# Designing a minibinder for a polyketide carrier domain, step by step

The target is the carrier domain of Probable polyketide synthase 8/35, from the slime mould *Dictyostelium discoideum*. Carrier domains hold a growing chain on a flexible arm attached to a serine, and pass it between enzymes. All structures and outcomes below were computed, and none were measured.

Target: IGNKNIDELFIEKVSELFSTDQSRINKNLRLIDYGADSLIIVQLKNWIDKEIGINLITIKQLQNNTINISIKMILNSL

The binder is a small helical protein of 79 residues. It started out as this sequence:

Starting design: SEEEEEEVEEALEDILDALDTDIDYYRRKGGKDLEELKRKALLFIELVKVNLRRNGFSDEQIEAIMKAAKEFVERKLKQ

Predicted complex (target, then binder):
């Protein structure tokens, strides 16, 4: 876990929330394109705040941006 | 202060937008189980409370946000 970078951690969590394999995650899609509702989004937001950093990305940003853009926003906020 | 008021308003706006989107989507898909919809909305609000506390909002601010969100759910479900 100390060897994983943030994009690997993010993708791992997303795959866990959708109960799918990491290899099936298309980073060019939004979470809502996978059918994420607000419950899934807020669970992901809470995990980011807890494990990566407080308030690095908003619920609205997670909903409206692709996975790649969301990761970039998190990294730029560090 | 104005900065604190802006932060509370931004948080509330995000919460209401999410609730509005979820409720509208459920209804556009033909969903009519208001108890299920209310249960899901209230669960979302509880998870948001955790987020707000972790993000440093005061108990007073959190209470105000939770009250406004619950009132919004009630109004939206009456439509």
């Amino acid at each position: 876990i100390g060897n994983k970078n943030i994009d690997e951690l993010f993708i791992e969590k997303v795959s866990e929330l959708f109960s799918t394999d990491q290899s099936r995650i298309n980073k060019n899609l939004r979470l809502i394109d996978y059918g994420a509702d607000s419950l899934i989004i807020v669970q992901l937001k809470n995990w980011i705040d807890k494990e990566i950093g407080i308030n690095l990305i908003t619920i609205k940003q997670l909903q409206n941006n692709t996975i790649n853009i969301s990761i970039k926003m998190i990294l730029n906020s560090l | 202060s104005e900065e604190e008021e802006e932060e509370v308003e931004e948080a509330l706006e995000d919460i209401l937008d999410a609730l509005d989107t979820d409720i509208d989507y459920y209804r556009r898909k033909g969903g009519k189980d208001l108890e299920e919809l209310k249960r899901k909305a209230l669960l979302f609000i509880e998870l948001v409370k955790v987020n707000l506390r972790r993000n440093g909002f005061s108990d007073e601010q959190i209470e105000a946000i939770m009250k406004a969100a619950k009132e919004f759910v009630e109004r939206k479900l009456k439509q």

## The site and the starting contacts

The site on the target combines helix surface, including S38, L39, V42, K45, N46, D49 and K50, with loop residues such as A36, D37, I54 and N55. It offers oily patches, exposed charges and polar groups close together.

In the starting model, two binder helices faced this surface. On helix 1, D22 hydrogen-bonded to S38, and A18 did so through its backbone. Helix 2 did most of the work: K40 paired with the target's D37, L43 and F44 covered L39, L47 sat against V42, and N51, R54 and N55 reached towards D49 and its neighbours.

## The charge at D37 and the loop at N55

Step 1 was K40R, at the start of the helix 2 contact surface. The predicted outcome was no real change in affinity, so the best design so far kept its lysine. K40 had formed a salt bridge with the target's D37, and R40 formed the same one. Both side chains are long and positively charged, which probably explains the similar result.

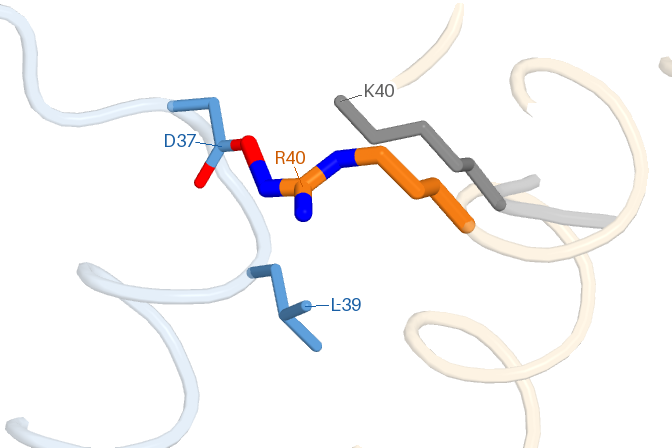
K40R beside the target's D37 and L39 (blue), with the old side chain in gray and the new one in orange. Throughout, dashed lines are the polar contacts of just the one model drawn; the text counts only contacts that most of the models share.

Step 2 was N55Y, near the far end of helix 2. Modelled with the target, this variant was seemingly a weaker binder, and it was dropped. The binder's N55 had hydrogen-bonded to D49 and rested against the target's I54 and N55. With Y55, the model found no reliable placement. Tyrosine's ring is much larger than asparagine's side chain, and may have been too big for this spot.

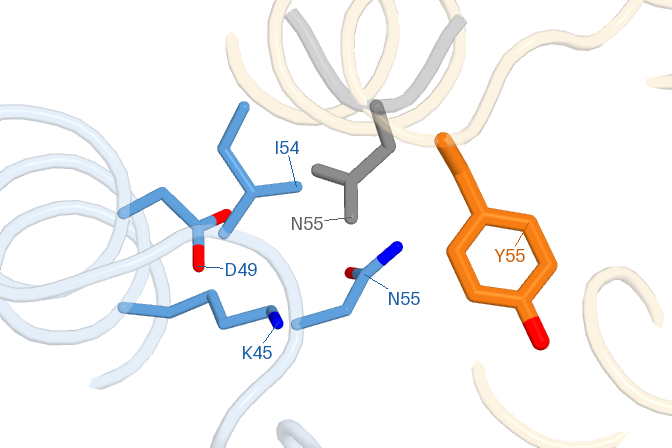
N55Y, with the target's K45, D49, I54 and N55.

## Along helix 2, from position 40 to 54

Step 3 combined L43I and N51D. On this prediction, the pair would make binding weaker, so neither was kept. L43 had covered L39, while N51 had touched K45 and hydrogen-bonded to N46 and D49. Neither replacement was placed with confidence. D51 would bring a negative charge towards the target's D49, a possible source of repulsion, but the test can't separate it from L43I.

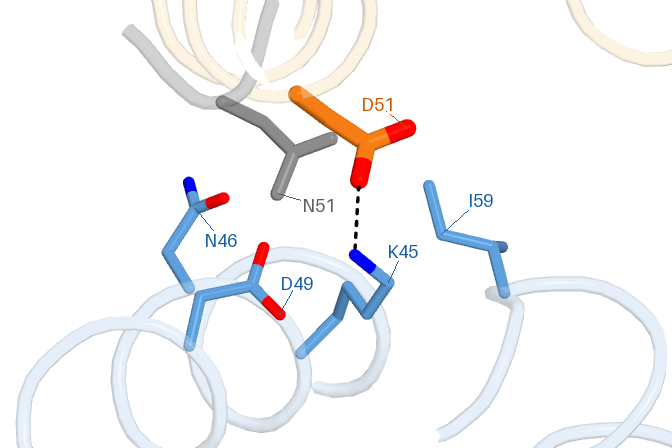
N51D, with the target's K45, N46, D49 and I59.

Step 4 was K40M. With this mutation, the interaction was predicted to be undermined, and lysine stayed. The salt bridge from K40 to D37 had no replacement, as the model gave no dependable position for M40. Methionine is of similar length but uncharged, so the missing positive charge is the likely reason.

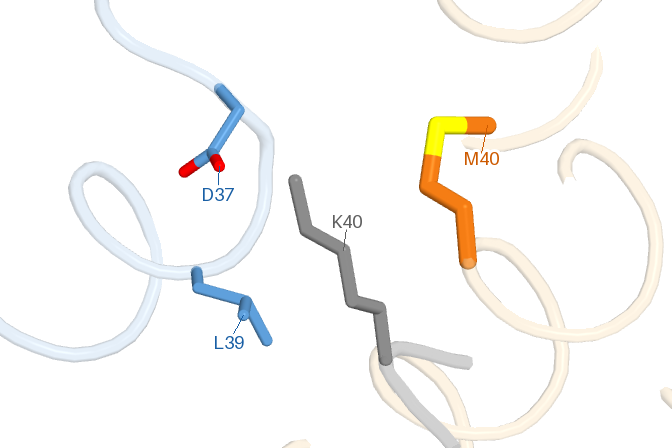
K40M, with the target's D37 and L39.

Step 5 was V48W. The predicted outcome was a loss of affinity, and the mutation was not carried forward. V48 had made only slight contact with V42, so little was lost directly. W48 is far bulkier, however, and no trustworthy pose came out of the model; crowding is a reasonable guess.

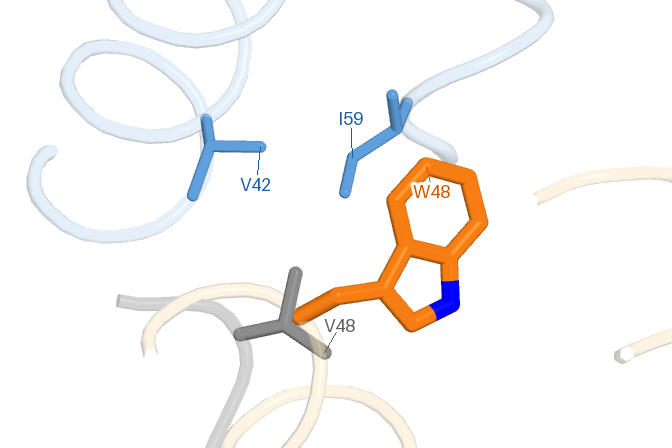
V48W, with the target's V42 and I59.

Step 6 was R54P. Modelled in complex with the target, the variant was seemingly a weaker binder, and R54 remained. That arginine had lain against D49, K50 and I54, and P54 had no settled position there. Proline fits poorly inside a helix, which probably counted against it.

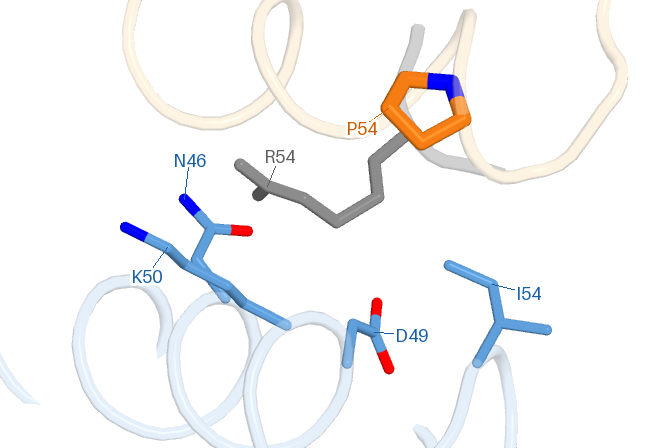
R54P, with the target's N46, D49, K50 and I54.

Step 7 was L47N. On this prediction, the mutation would make binding stronger, and it became part of the best design so far. N47 kept both of the contacts L47 had made: it touched V42, and its backbone hydrogen-bonded to N46. Nearby, V50 gained contact with N46, while N51 lost its contacts with K45, N46 and D49. This mixed picture doesn't explain the gain.

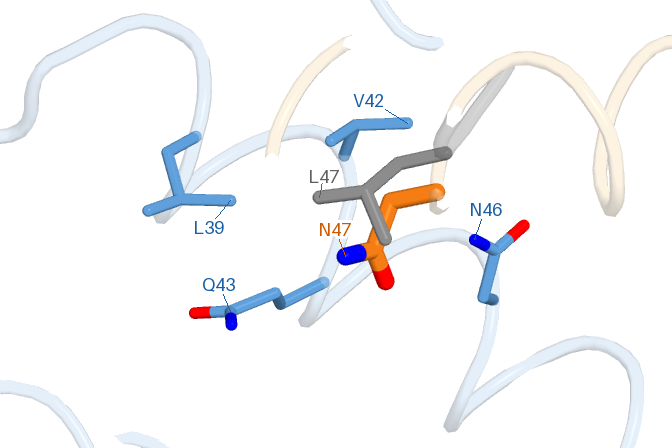
L47N, with the target's L39, V42, Q43 and N46.

## Positions 40, 51 and 54

Step 8 returned to K40R, now alongside N47. The interaction was predicted to be reinforced, and R40 was carried forward. As before, arginine kept the salt bridge with D37, but this time it also touched L39. That extra contact may have helped, though it doesn't show why the same mutation had made no difference earlier.

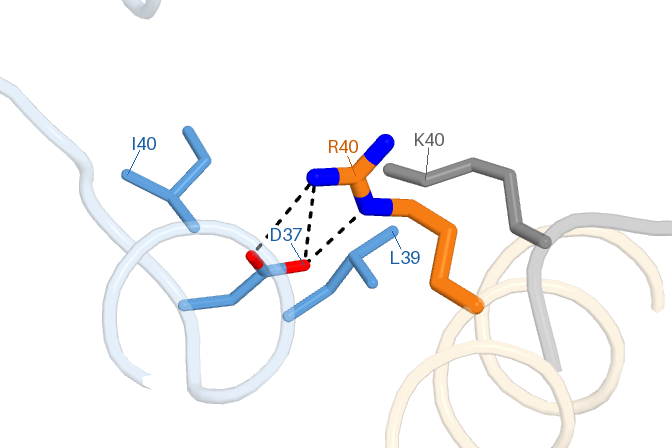
K40R, with the target's D37, L39 and I40.

Step 9 combined N51G and R54Y. The predicted outcome was a large loss of affinity, and both were rejected. G51 was left with only faint contact to N46 and D49, where N51 had touched K45 and hydrogen-bonded to D49. Y54 moved from D49 to K50. On helix 1, D14 gained contacts with T58 and I59, but F44 lost L39. Glycine has no side chain to offer, a plausible part of the problem, but the two mutations can't be told apart.

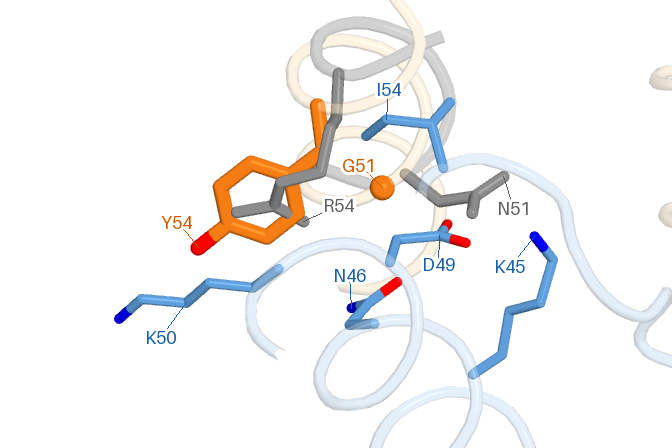
N51G and R54Y, with the target's K45, N46, D49, K50 and I54.

## S38 and its surroundings

Step 10 combined D22R on helix 1 with V50R on helix 2. Modelled with the target, the double variant was seemingly a much weaker binder, and the best design so far stood. D22 had hydrogen-bonded to S38, both to its side chain and to its backbone, and had also touched D37. V50 had made only marginal contact with N46. Neither arginine found a confident position. Losing the D22 contacts may well have hurt, but this test alone can't say which change did the damage.

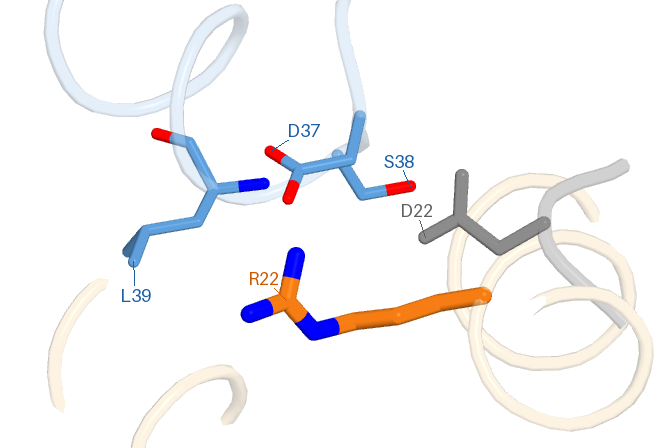
D22R, with the target's D37, S38 and L39.

Step 11 combined T21F on helix 1 with N55Q on helix 2. On this prediction, the pair would make binding stronger, and both were carried forward. T21 had scarcely met Q63, whereas F21 rested against I32, a natural match between two oily side chains. Q55 made only light contact with the target's N55, where the binder's N55 had formed a hydrogen bond. The gain belongs to the pair, not to either mutation.

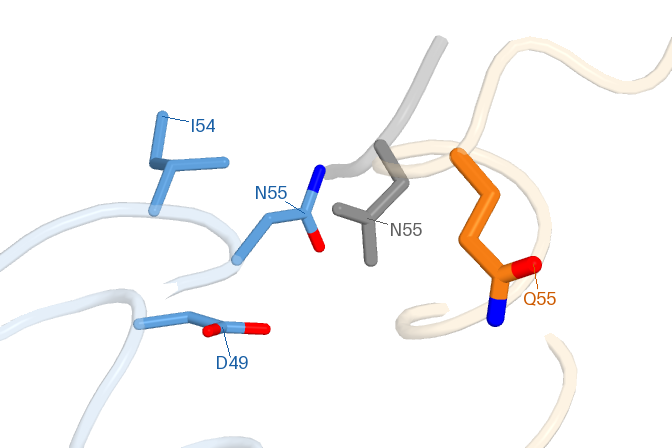
N55Q, with the target's D49, I54 and N55.

Step 12 was R40M. The interaction was predicted to be badly undermined, so arginine stayed. R40 had paired with D37 and touched L39, and M40 had no dependable pose. As with the earlier K40M, the most likely reason is the loss of positive charge opposite D37.

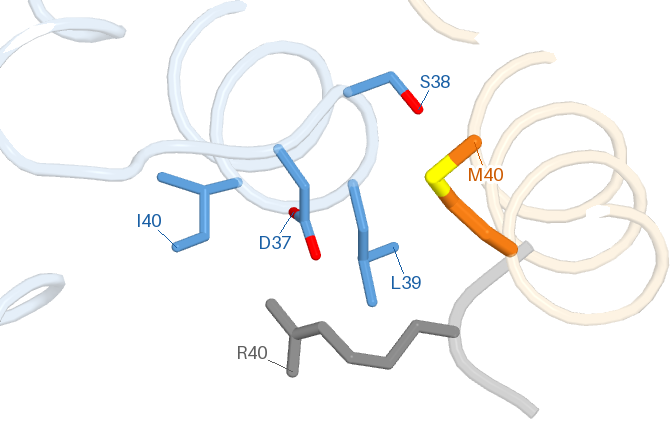
R40M, with the target's D37, S38, L39 and I40.

Step 13 was D22T. The predicted outcome was a large loss of affinity, and aspartate was kept. This was a test of position 22 alone. The contacts D22 had made with S38 and D37 were not replaced by any confident ones from T22. Threonine is also small and polar, so those qualities alone seem not to be enough here.

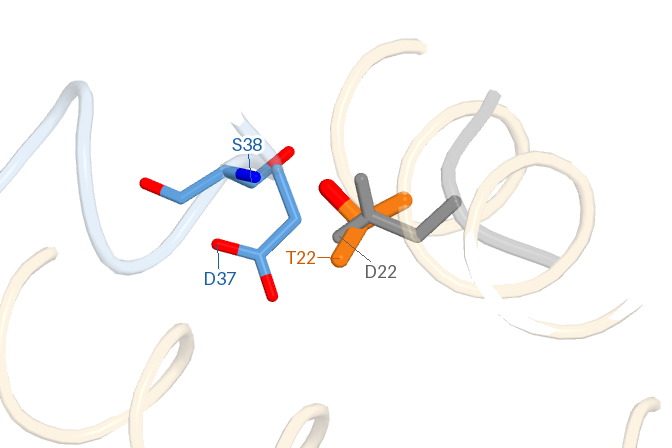
D22T, laid onto the earlier design's pose, with the target's D37 and S38.

## The oily patch at L39 and V42

Step 14 combined L43M and F44A, neighbours on helix 2. Modelled in complex with the target, the variant was seemingly a far weaker binder, and neither mutation was kept. L43 had covered L39, while F44 had spanned S38, L39 and V42. The model was unsure of both replacements. Alanine is much smaller than phenylalanine and would leave much of this patch uncovered, a likely contributor, although L43M may share the blame.

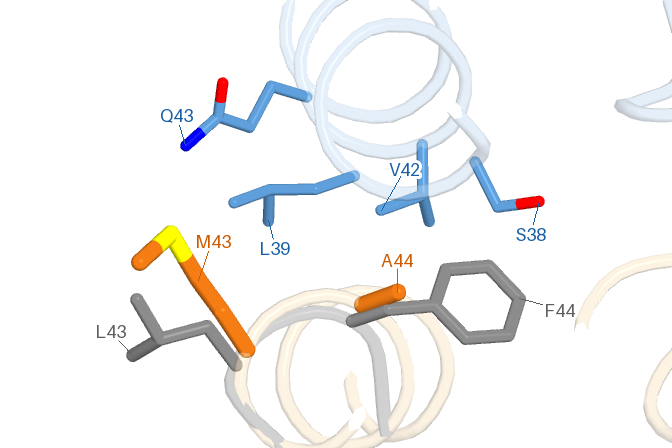
L43M and F44A, laid onto the earlier design's pose, with the target's S38, L39, V42 and Q43.

Step 15 combined A18L on helix 1 with F44Y on helix 2. On this prediction, the pair would make binding much weaker, and it was set aside. Y44 touched the same S38, L39 and V42 as F44 had. L18 met S38 and Q63, but the backbone hydrogen bond from A18 to S38 was gone. These contacts don't account for so large a drop, nor show which mutation caused it.

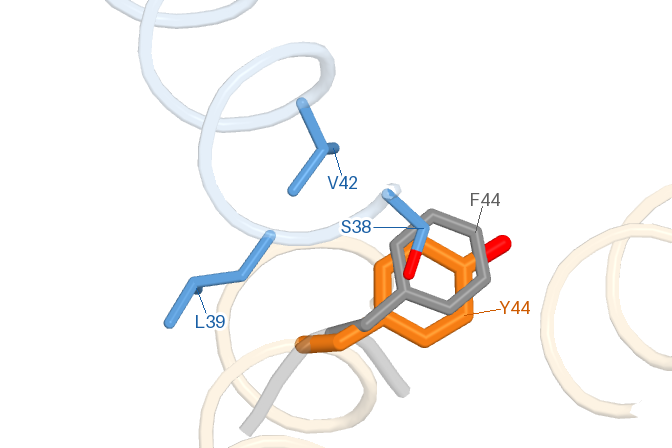
F44Y, with the target's S38, L39 and V42.

## Around K45, N46 and K60

Step 16 was N51F. The interaction was predicted to be severely undermined, and the mutation was dropped. N51 had rested against K45; F51 covered V42, Q43 and N46 instead, and the whole binder shifted. D14 swapped its salt bridge with K60 for one with K45, coming near the like-charged D49, and D22 lost its hold on S38. Phenylalanine is probably too large to fit here without disturbing the rest.

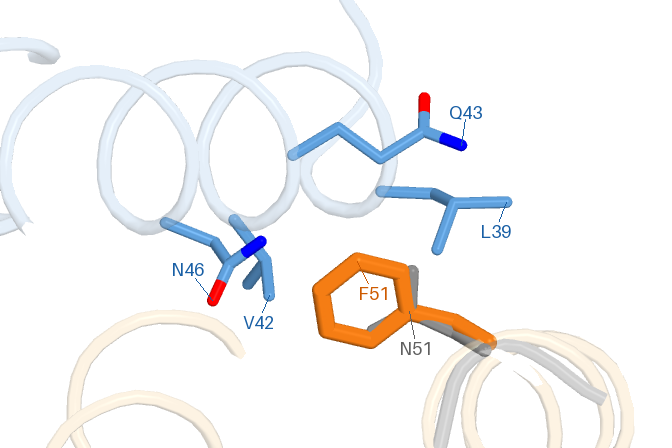
N51F, with the old binder laid onto the new pose and the target's L39, V42, Q43 and N46.

Step 17 was D14N, on helix 1. The predicted outcome was a loss of affinity, and aspartate remained. D14 had formed a salt bridge with K60, which the uncharged N14 can't do, and N14 made no lasting contact with the target. A18's backbone hydrogen bond to S38 and F21's contact with I32 also disappeared. The missing charge is a plausible reason, but not a proven one.

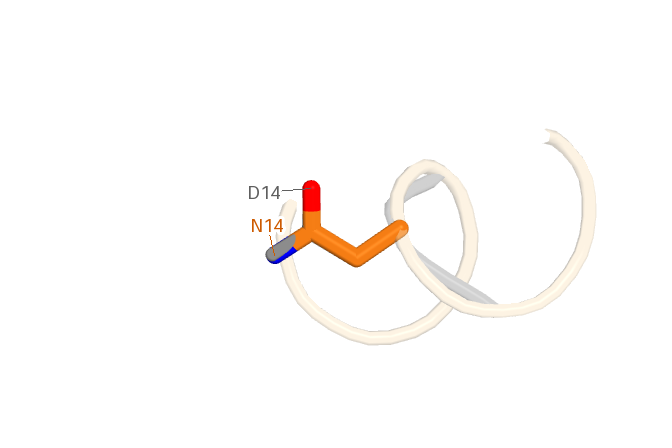
D14N, with the old binder laid onto the new pose and no target residue close enough to be drawn.

Step 18 was N51S. Modelled with the target, the variant was seemingly a stronger binder, and S51 was carried forward. N51's contact with K45 gave way to a hydrogen bond from the backbone of S51 to N46. F44 gained contact with I59, and Q55 with the target's N55. D14's salt bridge and A18's hydrogen bond were lost, so neither seems indispensable. Serine's small size may suit this spot.

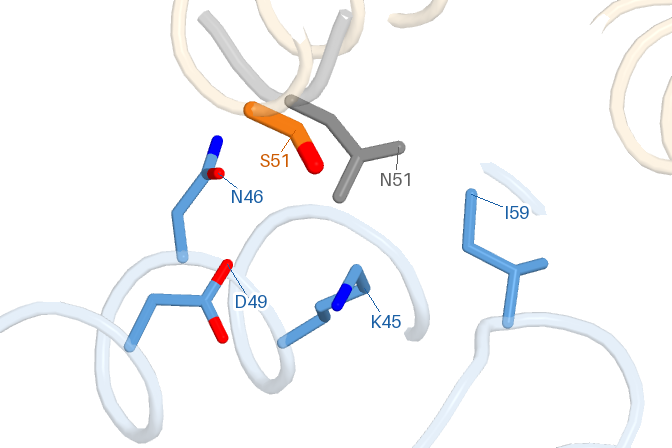
N51S, with the target's K45, N46, D49 and I59.

## The loop at I32 and A36

Step 19 was Y25R, on helix 1. On this prediction, the mutation would make binding no different, and Y25 was kept. Y25 had no steady contact with the target, while the side chain of R25 hydrogen-bonded to the backbone of I32 and A36. D14's salt bridge and A18's hydrogen bond returned, but F44 lost I59. Gains and losses may have balanced out.

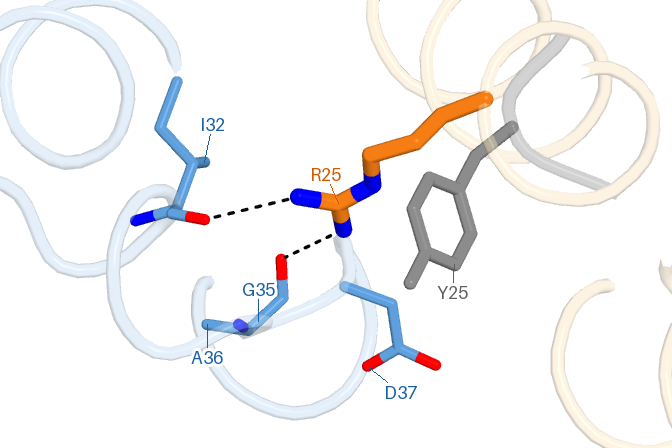
Y25R, with the target's I32, G35, A36 and D37.

The best design overall was therefore the one from step 18, carrying T21F, K40R, L47N, N51S and N55Q. It was predicted to bind far better than the starting design.

Final design: SEEEEEEVEEALEDILDALDFDIDYYRRKGGKDLEELKRRALLFIENVKVSLRRQGFSDEQIEAIMKAAKEFVERKLKQ

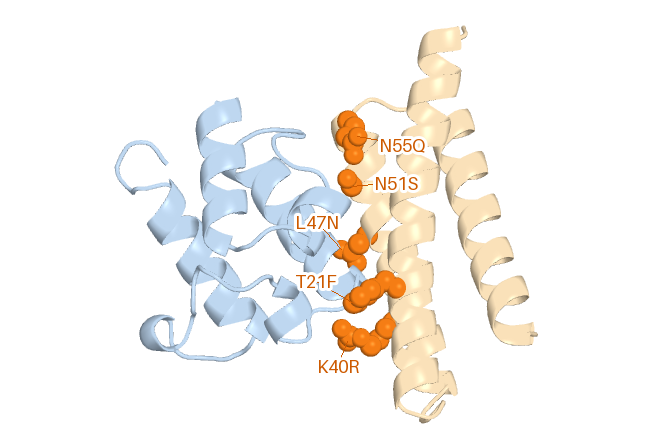
The whole final complex, with the target in pale blue, the binder in pale orange and the side chains that differ from the start as orange spheres.

## What this target wants from a binder

The predictions favor a positive charge at binder position 40, facing D37. Methionine failed there twice, and arginine did at least as well as lysine. They also favor aspartate at position 22, where it hydrogen-bonds to S38; threonine alone was costly.

Between these two, L43 and F44 cover the oily patch around L39 and V42. Keeping them looks wise, though their replacements were only tried in pairs.

Further along helix 2, asparagine suits position 47 and a small polar residue suits position 51, where serine did well and phenylalanine badly. Position 54 is best left as arginine; proline was unfavorable, and tyrosine was tried only alongside another change. At position 55, tyrosine should be avoided, while glutamine is acceptable at least together with F21, which meets I32. Tryptophan at position 48 is also best avoided.

On helix 1, an acid at position 14 was preferred to asparagine, even though its salt bridge with K60 is absent from the best design. Position 25 appears tolerant. Overall, the predictions favor matching charge at D37, hydrogen bonding at S38, oily cover over L39 and V42, and modest side chains near N46.